Client: Which surface of the target does this nanobody cover?

Consultant: The target is a hemerythrin-like domain-containing protein from Alphaproteobacteria, and the binder covers a mostly helical face and the nearby N-terminal segment. Every structure and outcome here is computed, not measured.

Client: These are the sequences, each numbered consecutively, with no antibody scheme.

Target: MTKELSWKASFETGHSTIDEQHRGLVDSMRNISACMGGKKALEQCLEFRDLMKQHFNDEDEILDQANFPRRAQHLKDHRESMEKFDAIFSECGEACTKSKDVSCIDDLSYLLFDHFLRGDLDFKSYLQTKNLAGDKA

Starting binder: QVQLQESGGGLVQAGGSLRLSCAASGSTFSSLAIGWYRQAPGKQREFVAISSRYIRDLAGSVKGRFTISRDNAKNTVYLQMNSLEPEDTAVYYCNVIRGLEGYWGQGTQVTVSA

The two are predicted to dock like this:
Amino acid sequence: MTKELSWKASFETGHSTIDEQHRGLVDSMRNISACMGGKKALEQCLEFRDLMKQHFNDEDEILDQANFPRRAQHLKDHRESMEKFDAIFSECGEACTKSKDVSCIDDLSYLLFDHFLRGDLDFKSYLQTKNLAGDKA
Amino acid sequence: QVQLQESGGGLVQAGGSLRLSCAASGSTFSSLAIGWYRQAPGKQREFVAISSRYIRDLAGSVKGRFTISRDNAKNTVYLQMNSLEPEDTAVYYCNVIRGLEGYWGQGTQVTVSA
């Protein structure tokens, strides 16, 4: 039996800046998917990479200011995710401009949703416990 | 669109082995990123392993003891768990991401006795 996860509902943390950036990353992934097989696919992948790095930096700062107990582990997770992204991109980056094979997109999507899922379960719970959830943007 | 069926859980003594299977049905399997997570009572769900076309990775706590493999012809990902420890006791979930949507299996219980 399959249990489907709603991307929007299950990935919202309650922090307006983080949630806005998460939606932006999903939109950027859709742009890559739309460009697969074309010359712009590489540019869109690099744009996604930049957005992901910026998001991780901003999230690290937010977690630090919130005094999140596991912020060092999240920093490590962010670094590892960027390394995995670069490994995937190295394997399939040029192929994305010549083929509409979506396996690269599925791998990148997995990294993104692993981040959302782990952050969503851990960070959201902490905000609720400390009454820090809410629109603070 | 994607249906997942987990199997292979059970009770095993410390030092023993189990092999978990995650069979995916529905449309094309060969490009799916399929992973394993686990959740012990009172703990957060944690990453265990992933297999996809371009990446294969395991959590540091299980490297050297667990192996992930993939049989695209059978649309199945396997998690071979060797040298099991009581700390590996958890419900193990398989997960797949496709088209920006996530799917989870129902979970299979693994219990490692001392």

Each trial alters the template, the best binder so far. Suppose we put aspartate in place of Glu101 and glutamine in place of Gly102. Is that an upgrade?

Consultant: No, a predicted downgrade. In the template's CDR3, Glu101 sits near the like-charged target Glu4, and Gly102 forms a backbone hydrogen bond with target Leu5. Aspartate keeps the negative charge, but the variant has no reliable pose to explain the loss.

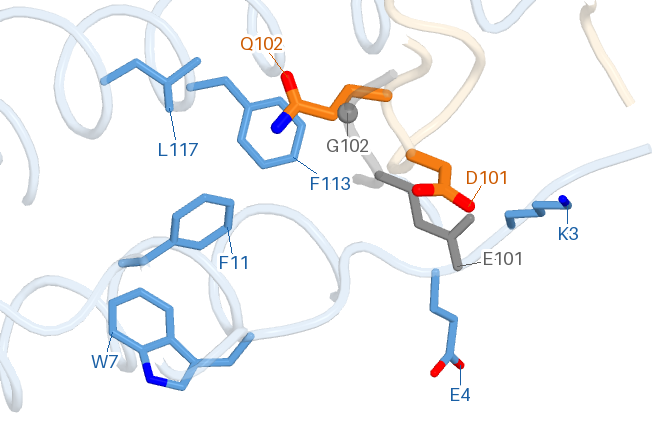
Aspartate in place of Glu101 and glutamine in place of Gly102 near target Glu4, Trp7 and Phe113, with old side chains gray, new ones orange and target residues blue. Here and below, any dashes link polar atoms that lie close in one sampled model; a bond that most other predictions lack is treated as absent in the text.

Client: Say whether leucine in place of Ile55, with valine in place of Glu101, hurts or helps.

Consultant: It helps in the prediction, and becomes the template. In CDR2, Ile55 rests against target Ile88, while leucine also reaches target Lys84, Asp107 and Leu111. Valine lies against target Glu4 without repelling it. Either change could be responsible.

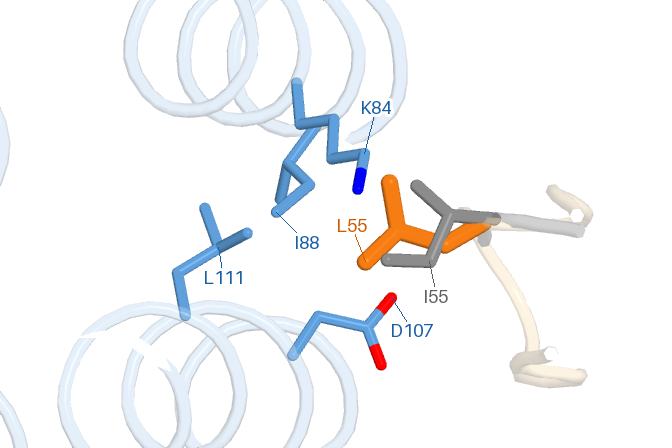
Leucine in place of Ile55, with target Lys84, Ile88, Asp107 and Leu111.

Client: Does aspartate in place of both Ile50 and Arg98 improve binding?

Consultant: No, predicted binding is far worse, and no dependable pose emerges. The template's Ile50, in CDR2, leans on target Tyr110, and Arg98, in CDR3, forms a salt bridge with target Asp106. Putting charge against the ring and acid against acid could both be costly.

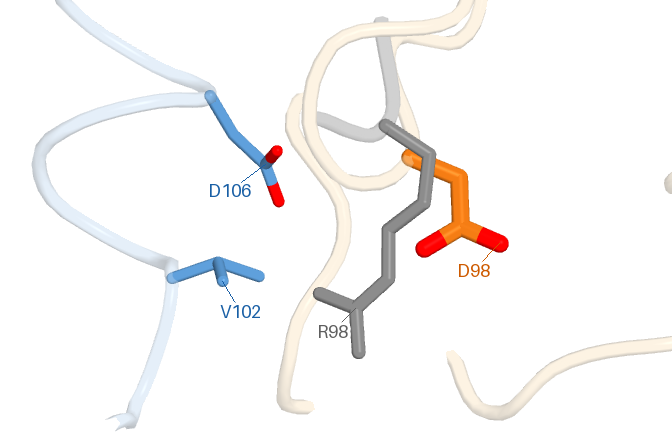
Aspartate in place of Arg98, overlaid on the template's pose, with target Val102 and Asp106.

Client: Any penalty from serine in place of Gly35 and arginine in place of Asn95?

Consultant: Yes, a predicted penalty. Position 35 in CDR1 only grazes target Tyr110 either way. In CDR3, Asn95 brushes target Tyr110 and Phe113, while arginine brushes target Leu5, Phe113 and Leu117. Binder Ala33 and Tyr37 lose their hold on Tyr110, though binder Leu55 gains one. A long, charged side chain may suit this hydrophobic patch poorly.

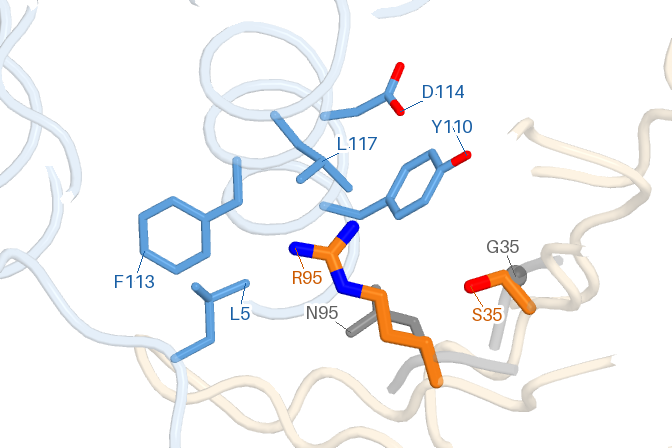
Arginine in place of Asn95 and serine in place of Gly35, near target Tyr110, Phe113 and Leu117.

Client: Suppose we try leucine in place of Ile50, glutamate in place of Leu55 and alanine in place of Gly99. An upgrade?

Consultant: No, a large predicted downgrade, with no trustworthy pose. In the template, Ile50 meets target Tyr110, and Gly99 in CDR3 makes backbone hydrogen bonds to target Asp106 and Ser109. Glutamate at 55 would put charge among target Ile88, Leu111 and acidic Asp107, which makes it a suspect but no more.

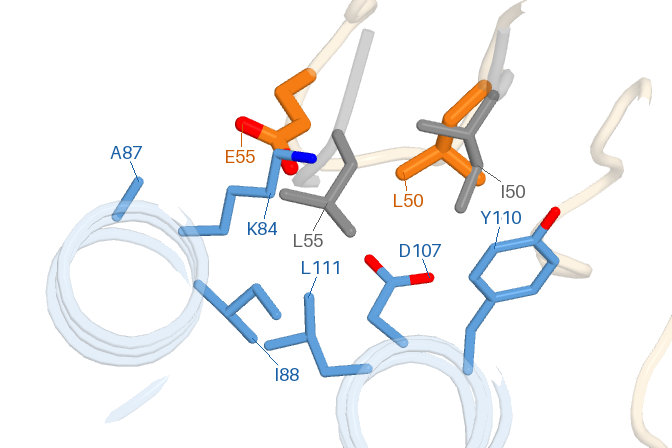
Glutamate in place of Leu55 and leucine in place of Ile50, overlaid on the template's pose, near target Ile88, Asp107, Tyr110 and Leu111.

Client: Does glycine in place of Arg53 hurt or help?

Consultant: It hurts, by the prediction. This CDR2 arginine forms a salt bridge with target Asp101, whereas glycine hardly reaches target Asp107. The spot probably favors a long, positive side chain.

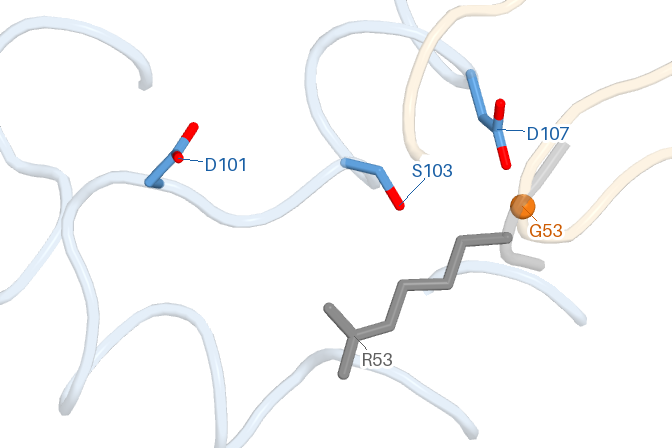
Glycine in place of Arg53, with target Asp101, Ser103 and Asp107.

Client: Does isoleucine in place of Ala33 improve binding?

Consultant: No, it makes predicted binding far worse. Ala33, in CDR1, sits against target Tyr110. The variant cannot be placed with confidence, but a larger side chain may simply not fit well there.

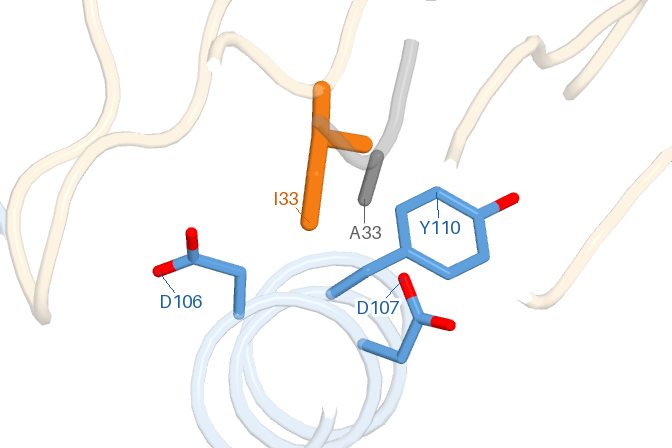
Isoleucine in place of Ala33, with target Asp106, Asp107 and Tyr110.

Client: Any penalty from lysine in place of Arg53?

Consultant: None; it's a predicted bonus, and the new template. Lysine keeps the positive charge but trades the salt bridge with target Asp101 for packing against target Ser103. Binder Tyr54 now hydrogen-bonds to Asp101, and binder Phe47 and Leu55 meet target Tyr110, while binder Ala33 and Trp104 each lose a contact. That salt bridge seems dispensable, and the gain may come from the neighbors resettling.

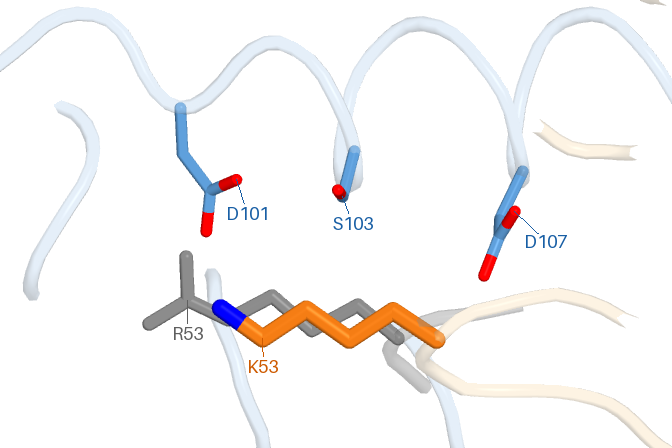
Lysine in place of Arg53, with target Asp101, Ser103 and Asp107.

Client: Suppose we use aspartate in place of Ser31, glycine in place of Ser52 and asparagine in place of Gly99. Is that an upgrade?

Consultant: Yes, a predicted upgrade, and all three carry forward. Position 31 in CDR1 loses a backbone hydrogen bond to target Ser103, and 52 in CDR2 loses a hydrogen bond to target Asp107. However, the backbones of binder Lys53 and Leu55 now bond to Asp107, perhaps because glycine makes room. Asn99 keeps the backbone bond to target Asp106. The credit cannot be divided.

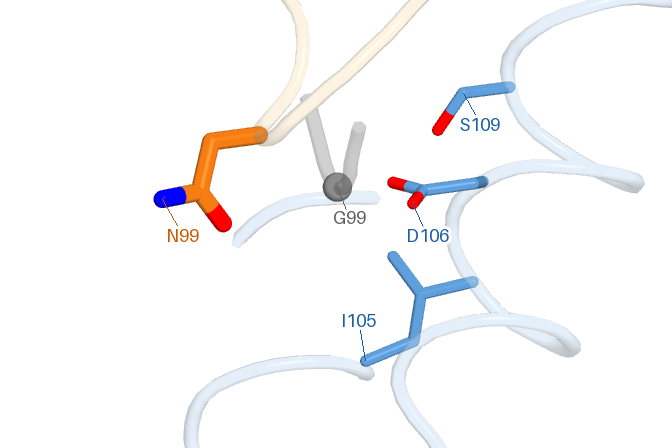
Asparagine in place of Gly99, with target Ile105, Asp106 and Ser109.

Client: Say whether lysine in place of Tyr54 hurts or helps.

Consultant: It is predicted to hurt. This CDR2 tyrosine lies against target Ile88, Glu91, Cys92, Asp101, Ser103, Cys104 and Asp107. Lysine gains a salt bridge with Glu91 and keeps the backbone bond to Asp107, but packs only against Glu91 and Cys92. A charge pair apparently cannot replace the ring's broad fit.

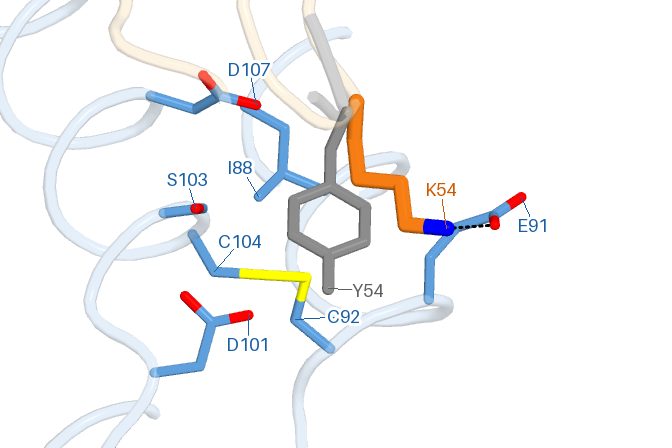
Lysine in place of Tyr54, with target Ile88, Glu91, Cys92, Ser103 and Cys104.

Client: Do methionine in place of Gly52, tryptophan in place of Tyr54 and isoleucine in place of Tyr103 improve binding?

Consultant: No, predicted binding is far worse. Methionine gains contact with target Ile88, Asp107, Tyr110 and Leu111, but the backbone bonds from binder positions 54 and 55 to Asp107 disappear, as does the hydrogen bond from 54 to target Asp101. In CDR3, isoleucine loses the tyrosine's contact with target Thr2 and Glu4. Added bulk may displace CDR2, though no single culprit is clear.

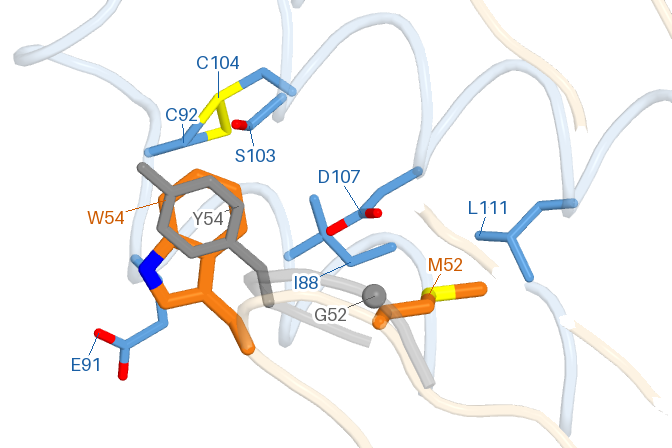
Tryptophan in place of Tyr54 and methionine in place of Gly52, near target Ile88, Cys92, Asp107 and Leu111.

Client: Any penalty from arginine in place of Lys53 and phenylalanine in place of Leu55?

Consultant: Yes, a large predicted penalty. Arginine restores the salt bridge with target Asp101, but binder Asp31 now lies near that same acid. Phenylalanine loses leucine's contacts with target Lys84 and Tyr110, and its backbone bond to target Asp107. The ring may fit poorly, although arginine already trails lysine when compared alone.

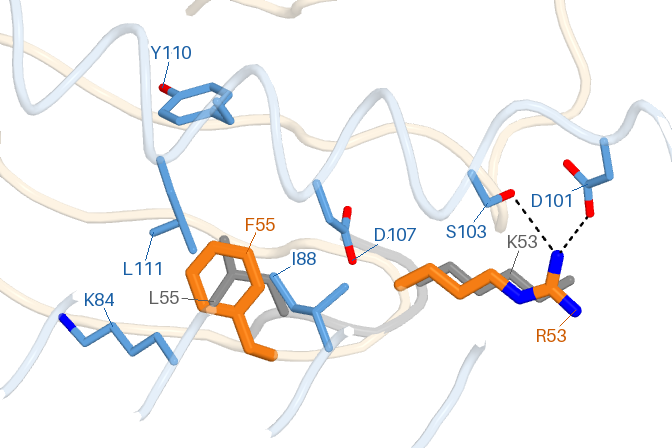
Phenylalanine in place of Leu55 and arginine in place of Lys53, near target Ile88, Asp101, Asp107 and Leu111.

Client: Suppose we swap in tyrosine in place of Ala33. An upgrade?

Consultant: No, a large predicted downgrade. Tyrosine keeps the contact with target Tyr110, reaches target Asp106 and hydrogen-bonds to target Asp107. Yet binder Lys53 loses its backbone bond to Asp107, and binder Tyr54 and Leu55 lose packing. As with isoleucine, size looks like the problem, here apparently unsettling CDR2.

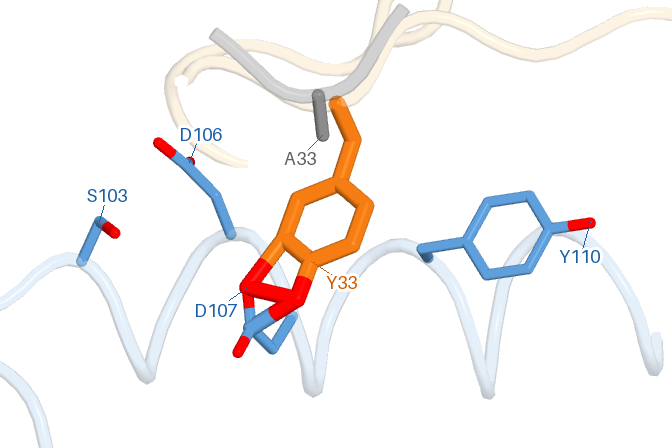
Tyrosine in place of Ala33, with target Asp106, Asp107 and Tyr110.

Client: Does leucine in place of Asn95, with phenylalanine in place of Gly102, hurt or help?

Consultant: It helps in the prediction, and becomes the template. Asn95 touches and hydrogen-bonds to target Tyr110; leucine touches it too and adds target Phe113. Phe102 gives up glycine's backbone bond to target Leu5 to lie against target Trp7 and Phe113. The backbone at binder positions 33, 35, 95 and 97 now bonds to Tyr110. Together, covering these aromatic rings seems to outweigh lost contacts with target Thr2 and Asp114.

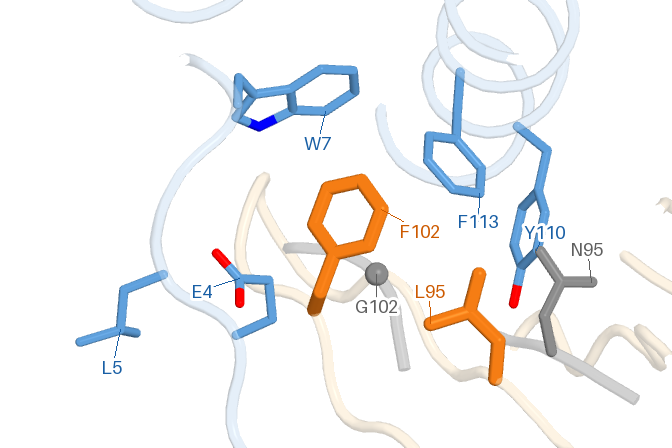
Phenylalanine in place of Gly102 and leucine in place of Asn95, near target Trp7, Tyr110 and Phe113.

Client: Do glycine in place of Ser30 and valine in place of Tyr103 improve binding?

Consultant: No, predicted binding is worse. Ser30 in CDR1 skims target Ser103, and Tyr103 skims target Thr2; neither replacement keeps a steady contact. Such faint contacts explain little, but binder Ala33 and Gly35 also lose their backbone bonds to target Tyr110, suggesting an indirect effect.

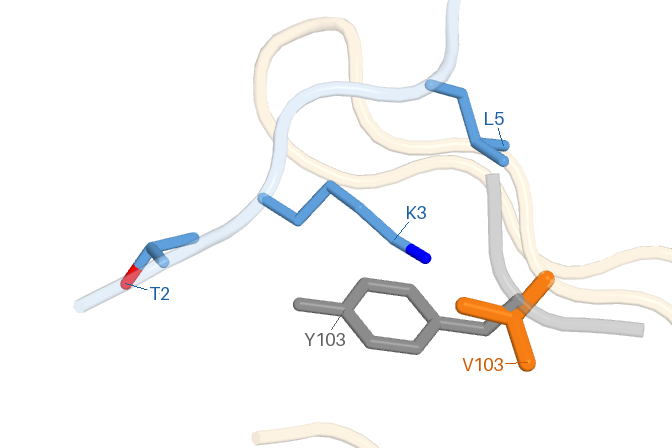
Valine in place of Tyr103, with target Thr2, Lys3 and Leu5.

Client: Which design comes out best overall?

Consultant: The one carrying Asp31, Gly52, Lys53, Leu55, Leu95, Asn99, Val101 and Phe102. Its modelled interface is confident, and its predicted binding is far better than the start's.

Final binder: QVQLQESGGGLVQAGGSLRLSCAASGSTFSDLAIGWYRQAPGKQREFVAISGKYLRDLAGSVKGRFTISRDNAKNTVYLQMNSLEPEDTAVYYCLVIRNLVFYWGQGTQVTVSA

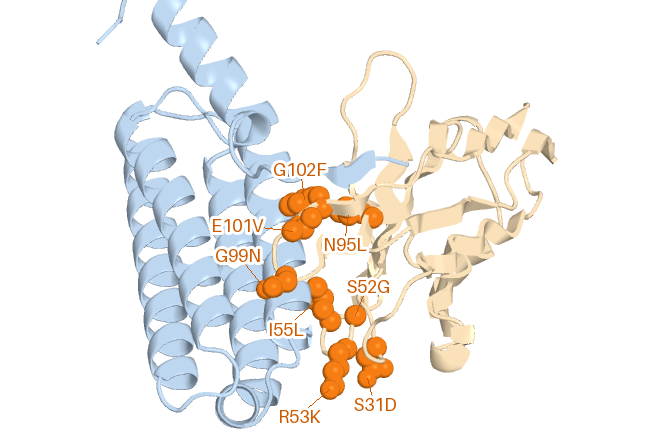
The final complex, with the target pale blue, the binder pale orange and side chains that differ from the start as orange spheres.

Client: So what does this target want from a binder?

Consultant: The predictions favor enclosing target Tyr110 with a small Ala33, hydrophobic Tyr37, Ile50, Leu95 and Ile97, and backbone hydrogen bonds. Binder Leu100 and Phe102 extend that nonpolar cover to target Trp7, Met29 and Phe113.

In CDR2, they favor tyrosine at 54, leucine at 55 and backbone bonds to target Asp107, probably helped by a small residue at 52. In the final model, binder Lys53, Arg98 and Asp57 pair with target Asp101, Asp106 and Lys84, respectively.

They disfavor enlarging position 33, stripping the side chain from 53 and replacing the ring at 54 with lysine. Less certainly, since these come in combinations, they argue against acids at 50, 55, 98 and 101, arginine at 95 and extra bulk in CDR2. A new contact seems to pay only when the neighboring fit survives.